Scientist: How does an antibody hold a surface where greasy side chains lie right beside acidic ones? It has to cover the hydrocarbon without leaving carboxylates cut off from water and short of partners.

Colleague: That is the problem at this site, formed by helices, strands and loops of a DUF6950 domain-containing protein from Alphaproteobacteria. All the structures and effects we discuss are computed predictions, and none is confirmed by experiment.

Scientist: The target sequence is: MTLSKGPALAAWLDRAVDTPRAWGRHDCTLWPADWVVACGHDDPAVDWRGRYRTALGAARLAGRAGGLQALWQGGAEAAGLSTVARPRVGDVGLLPMATRWVGPRLSGLVGAICIGGGEWAVVTQDGLWLGRASPVQAWRTAWRTR

The starting antibody Fv is: VH: QVQLQESGPGLVKPSETLSLTCTVSGFSFSSSPVHWVRQAPGKGLEWLGVILKERNKGYNTPFTSRLTISVDTSKNQFSLKLSSVTAADTAVYYCARFRWSGLAHWGQGTLVTVSS VL: EIVLTQSPDFQSVTPKEKVTITCRASQSITYLFHWYQQKPDQSPKLLIKHISELQSGIPSRFSGSGSGTDFTLTINSLEAEDAATYYCQQAELSQSTFGQGTKLEIK

Numbering runs sequentially along each chain, with no antibody scheme. What happens with heavy-chain W100R together with light-chain Y31H?

Colleague: That mutant comes out far behind the start in the prediction. Heavy-chain W100, in CDR-H3, lies against target A10, L13, D14, V17 and L130, while light-chain Y31, in CDR-L1, covers target G6, A10 and V89. The mutant cannot be placed reliably, so its contacts are unknown. More polar side chains probably suit these largely nonpolar surfaces poorly, but the two effects cannot be separated.

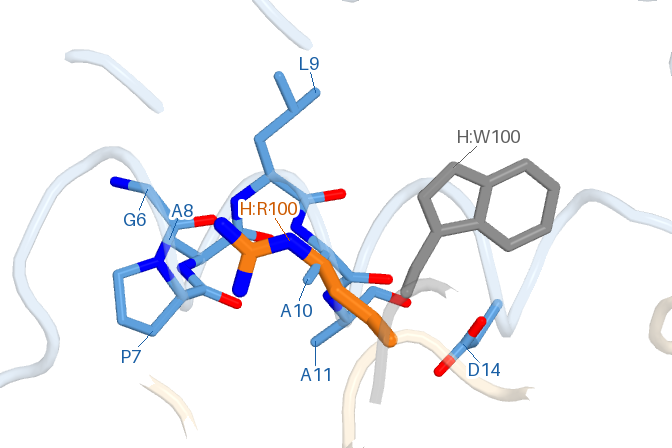
Heavy-chain W100R, laid onto the earlier design's pose near target G6, A10 and D14, with the old side chain gray, the new one orange and target residues blue. Only one of the repeated predictions is pictured each time, with dashes for its possible hydrogen bonds; the description keeps to bonds found in a majority of the models.

Scientist: What about light-chain L93F?

Colleague: Predicted affinity falls sharply against the start. This CDR-L3 leucine rests on target G117, in a loop, and with phenylalanine there is no dependable model of the complex. The larger ring may be hard to accommodate with the rest of the antibody as it stands.

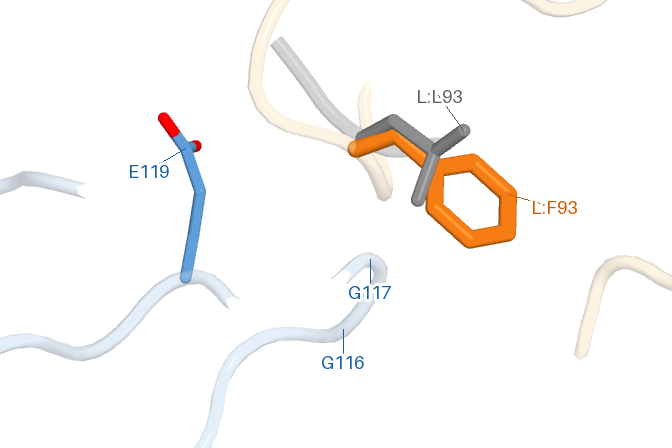
Light-chain L93F beside target G116, G117 and E119.

Scientist: And heavy-chain R55A?

Colleague: The predicted effect is negative. In the start, this CDR-H2 arginine forms a salt bridge with D126 in a target loop. Alanine has neither the reach nor the charge for that, which plausibly explains the decline, although where the mutant sits is uncertain.

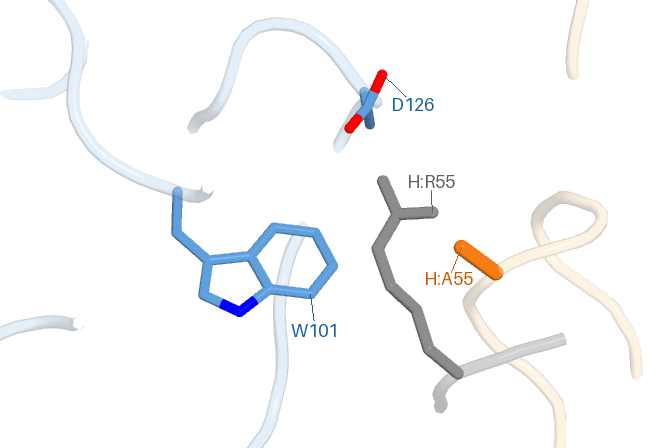
Heavy-chain R55A with target W101 and D126.

Scientist: How does heavy-chain S31W fare alongside heavy-chain S101N?

Colleague: The pair comes out far behind in the prediction. Both serines hydrogen-bond to acids on a target helix: heavy-chain S31, in CDR-H1, to D18, and heavy-chain S101, in CDR-H3, to D14. Tryptophan is much bulkier, and asparagine moves the polar group farther out. Either might spoil a close approach to the helix, but there is no trustworthy structure to tell us which.

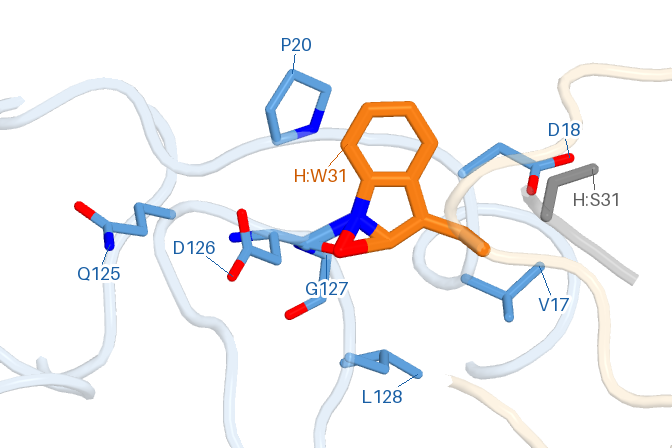
Heavy-chain S31W near target V17, D18 and D126.

Scientist: Suppose the mutations are heavy-chain N56I and light-chain S94N.

Colleague: Predicted affinity falls steeply, so the start remains the best design so far. Heavy-chain N56, in CDR-H2, touches target L130, and light-chain S94, in CDR-L3, hydrogen-bonds to target E119 through both backbone and side chain. The mutant's placement is unresolved. Asparagine may miss the geometry that serine offers the acid, or branched isoleucine may fit badly against the strand.

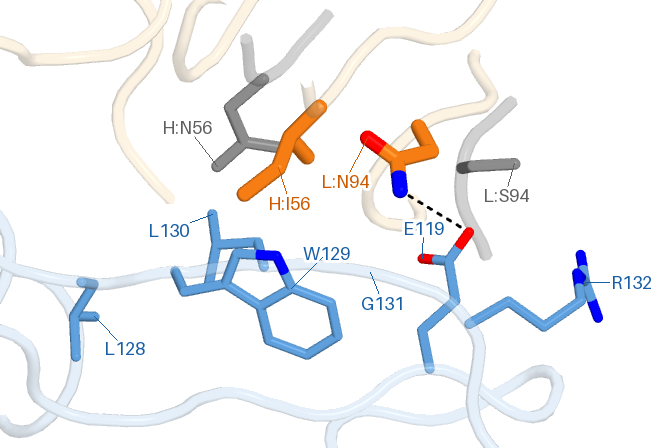
Heavy-chain N56I and light-chain S94N with target E119, W129 and L130.

Scientist: What does heavy-chain W100F do?

Colleague: It comes out ahead in the prediction and becomes the best design so far. Phenylalanine keeps the tryptophan's contacts with target A10, L13, D14, V17 and L130, and its backbone now hydrogen-bonds to D14. Next door, heavy-chain R99 gains a hydrogen bond to the backbone of that same aspartate. My inference is that the smaller ring still covers the nonpolar patch while letting CDR-H3 settle better against the helix.

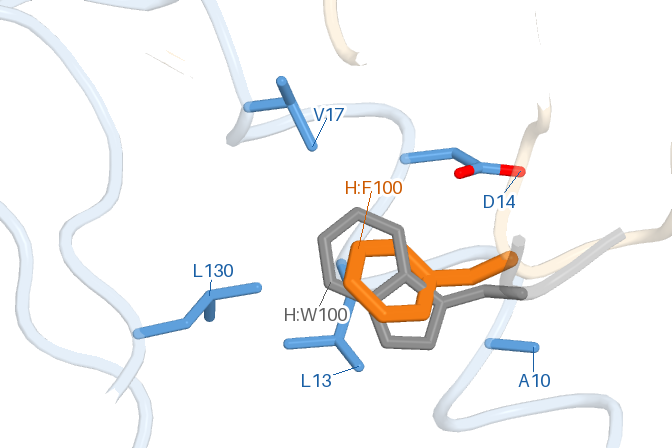
Heavy-chain W100F among target A10, L13, D14, V17 and L130.

Scientist: With that phenylalanine carried forward, what is the effect of light-chain Y31S?

Colleague: The predicted effect is strongly negative, and the tyrosine stays. In the best design so far, its ring lies against target G6 and V89. Serine keeps a hydroxyl but cannot span that surface, and the mutant has no convincing docked position. This suggests that the ring's breadth matters, particularly over glycine, which leaves the target backbone accessible.

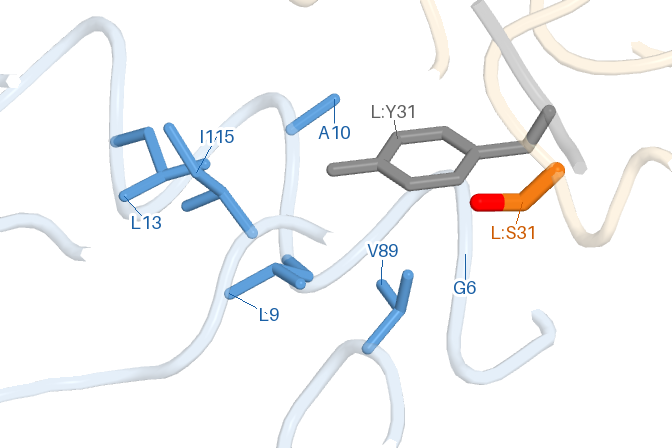
Light-chain Y31S near target G6, A10, V89 and I115.

Scientist: And the neighbouring mutation, light-chain T30D?

Colleague: Predicted affinity rises by a large margin, making this the best design so far. The threonine rests on target V89, whereas the aspartate only grazes it. Elsewhere, heavy-chain F98 gains contact with target V17, and heavy-chain R99 loses a salt bridge to target D14. These contacts do not explain so large a gain.

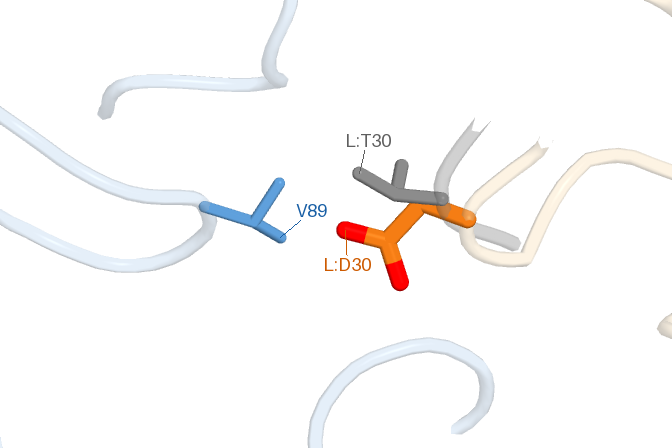
Light-chain T30D beside target V89.

Scientist: Keeping that aspartate too, what about heavy-chain S101T?

Colleague: It comes out far behind in the prediction. Threonine preserves the serine's backbone and side-chain hydrogen bonds to target D14 and even adds packing there. However, heavy-chain F100 loses contact with target V17, and light-chain Y31 loses a hydrogen bond to the backbone of target I115. The extra methyl group may nudge the antibody out of position, so a mutation can keep its own bonds while costing others theirs.

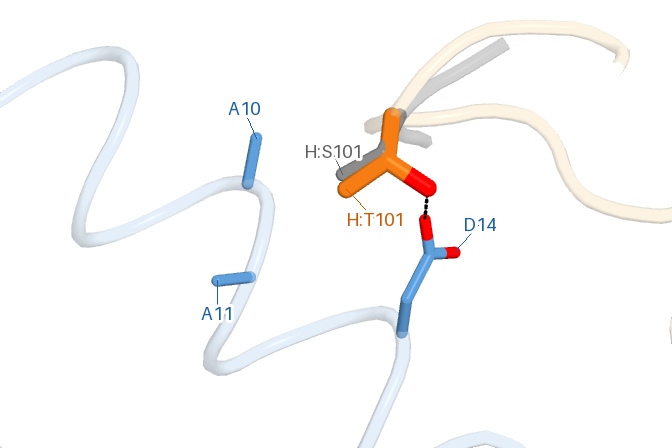
Heavy-chain S101T with target A10, A11 and D14.

Scientist: What if heavy-chain S101G is combined with heavy-chain L52F?

Colleague: There is a large fall in predicted affinity, and neither is kept. At heavy-chain 52, in CDR-H2, phenylalanine touches target L130 just as leucine does. Glycine gives up the serine's hydrogen bonds and hardly meets target D14. Heavy-chain F98 also leaves target V17 and L130, and heavy-chain R99 loses its salt bridge to target D18.

A new hydrogen bond from heavy-chain S31 to target D18 and a contact between light-chain L93 and target I115 apparently do not compensate. A looser CDR-H3 is a reasonable guess, but the larger ring could contribute too.

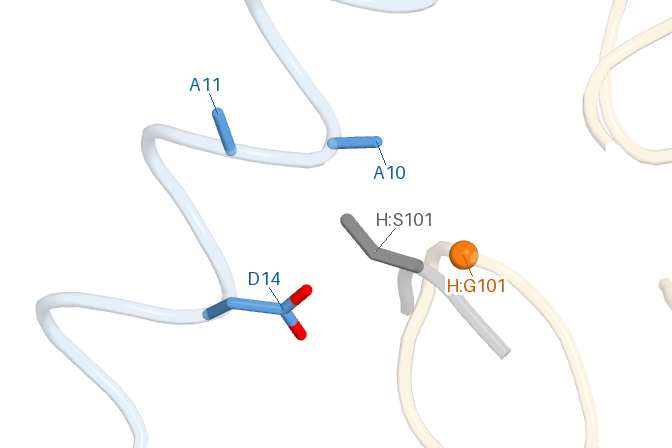
Heavy-chain S101G near target A10, A11 and D14.

Scientist: How do light-chain E92L and L93F do together?

Colleague: The predicted effect is positive, and both join the best design so far. Light-chain E92 has no persistent target contact, but leucine there lies against target G117 and E119. Light-chain L93 only brushes target E119, whereas F93 hydrogen-bonds to it through its backbone and packs against target L130.

Farther off, heavy-chain R55 gains a salt bridge to target D126 and a hydrogen bond to the backbone of target R100. Light-chain E53 meets target P7, while heavy-chain R97 loses a salt bridge to target D18.

Scientist: How does that square with light-chain L93F on its own?

Colleague: Context seems to decide it. Removing a negative charge near target E119 may let CDR-L3 sit where the ring can reach L130. But this mutant also carries heavy-chain W100F and light-chain T30D, so we cannot credit the reversal to E92L alone.

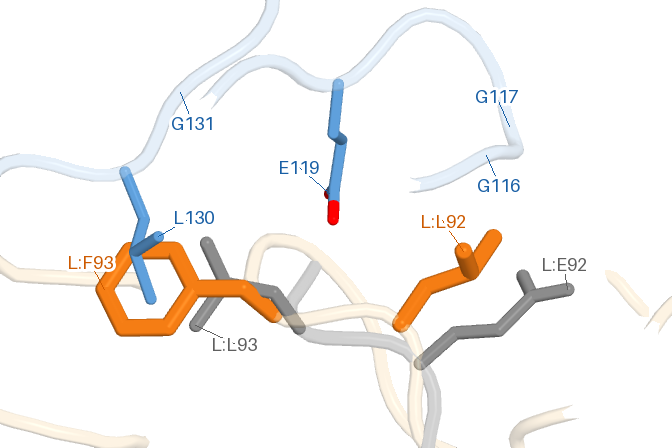
Light-chain E92L and L93F with target G117, E119 and L130.

Scientist: On that background, what does heavy-chain R99S do?

Colleague: Predicted affinity is about unchanged, so arginine stays. It lies against target D14 and forms a salt bridge with D18, while serine hydrogen-bonds to D14 instead. Heavy-chain K53 picks up a salt bridge to target D18 and a hydrogen bond to the backbone of target D126. Meanwhile, heavy-chain R55 loses its bond to target R100, and heavy-chain S101 its backbone bond to target D14. The exchanges seem to cancel, with the lysine standing in for the missing charge.

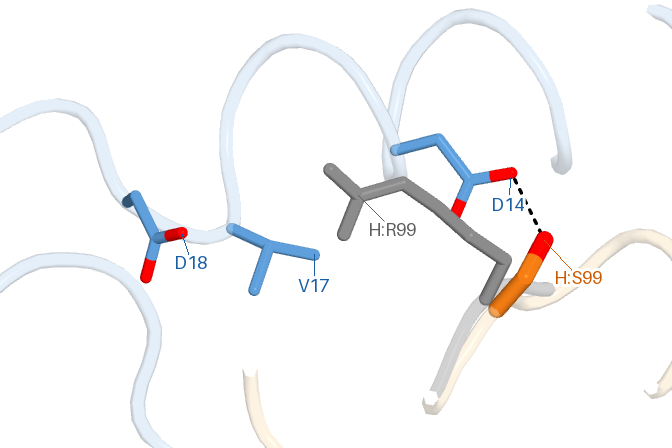
Heavy-chain R99S beside target D14, V17 and D18.

Scientist: And heavy-chain K53N?

Colleague: It comes out roughly level in the prediction and is not carried forward. This CDR-H2 lysine leans on target D126, and asparagine hydrogen-bonds to that residue's backbone. With heavy-chain R99 present, the lysine's charge appears dispensable.

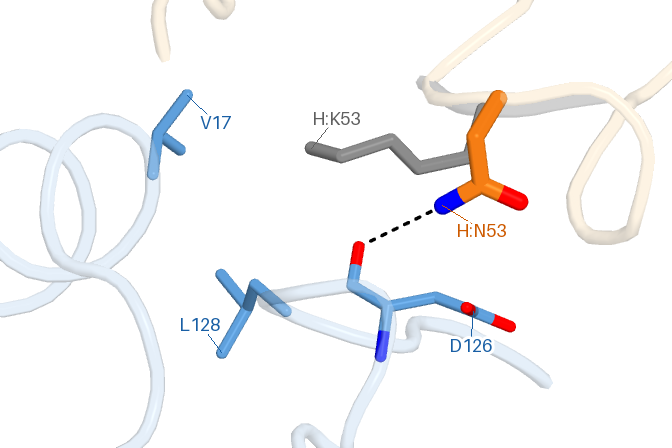
Heavy-chain K53N near target V17, D126 and L128.

Scientist: What about heavy-chain K53N paired with heavy-chain E54P?

Colleague: The predicted effect is essentially neutral, and the best design so far stands. Where lysine touches target D126, asparagine now only skims D126 and L128. Neither glutamate nor proline at heavy-chain 54 keeps a lasting contact with the target. This part of the loop seems to contribute little and to tolerate proline's restricted backbone.

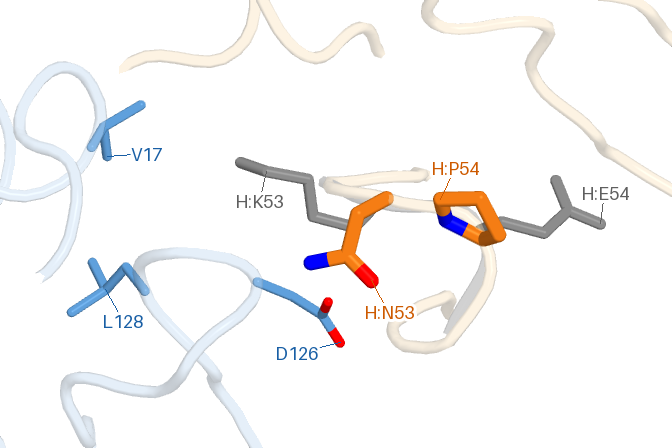
Heavy-chain K53N and E54P with target V17, D126 and L128.

Scientist: How about heavy-chain F100H with light-chain F93Y?

Colleague: That mutant comes out behind in the prediction. Histidine keeps the phenylalanine's contacts with target A10, L13 and L130 and the backbone bond to D14. It adds a side-chain hydrogen bond to D14, but no longer packs against D14, V17 or I115. Tyrosine retains the light-chain phenylalanine's contacts with target E119 and L130, while heavy-chain R55 loses its bond to target R100. Poorer nonpolar coverage by histidine is a plausible cause, though a cost from tyrosine's hydroxyl cannot be excluded.

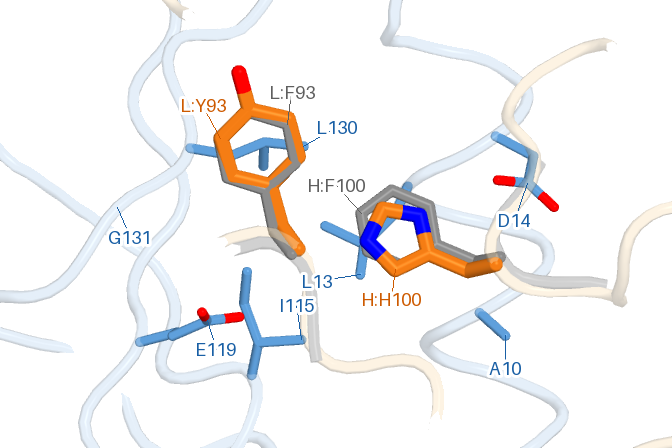
Heavy-chain F100H and light-chain F93Y among target A10, L13, D14, I115, E119 and L130.

Scientist: Which design is best overall?

Colleague: The one carrying heavy-chain W100F and light-chain T30D, E92L and L93F. It comes out far ahead of the start in the prediction, with a confidently modelled interface.

Its sequence is: VH: QVQLQESGPGLVKPSETLSLTCTVSGFSFSSSPVHWVRQAPGKGLEWLGVILKERNKGYNTPFTSRLTISVDTSKNQFSLKLSSVTAADTAVYYCARFRFSGLAHWGQGTLVTVSS VL: EIVLTQSPDFQSVTPKEKVTITCRASQSIDYLFHWYQQKPDQSPKLLIKHISELQSGIPSRFSGSGSGTDFTLTINSLEAEDAATYYCQQALFSQSTFGQGTKLEIK

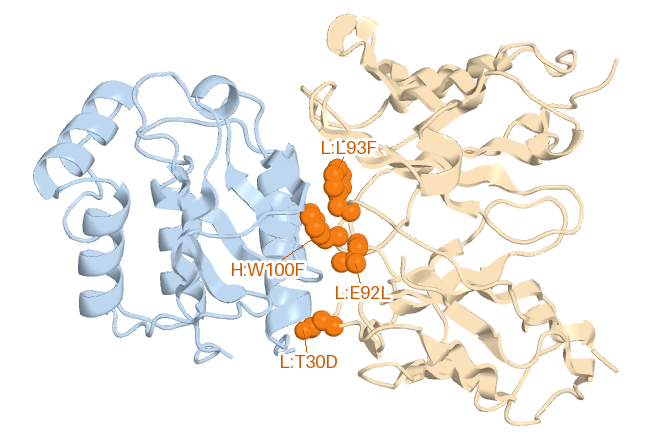
The whole final complex, with the target pale blue, the antibody pale orange and side chains that differ from the start as orange spheres.

Scientist: So what does this target want from a binder?

Colleague: The predictions favor aromatic rings over its nonpolar surface: phenylalanine at heavy-chain 100, between the target helix and L130, and tyrosine at light-chain 31, over target G6 and V89. For the acids, they favor serine at heavy-chain 101 against target D14 and arginine at heavy-chain 55 reaching target D126. Light-chain S94 partners target E119, though no mutant isolates its contribution. They also favor aspartate at light-chain 30, for unclear reasons, and leucine and phenylalanine together at light-chain 92 and 93.

Heavy-chain 53, 54 and 99 tolerate the mutations tried. The predictions argue against shrinking light-chain Y31, trimming heavy-chain R55 or adding even a methyl group to heavy-chain S101. Less certainly, since the evidence comes from paired mutations, they also disfavor a charged or strongly polar side chain at heavy-chain 100.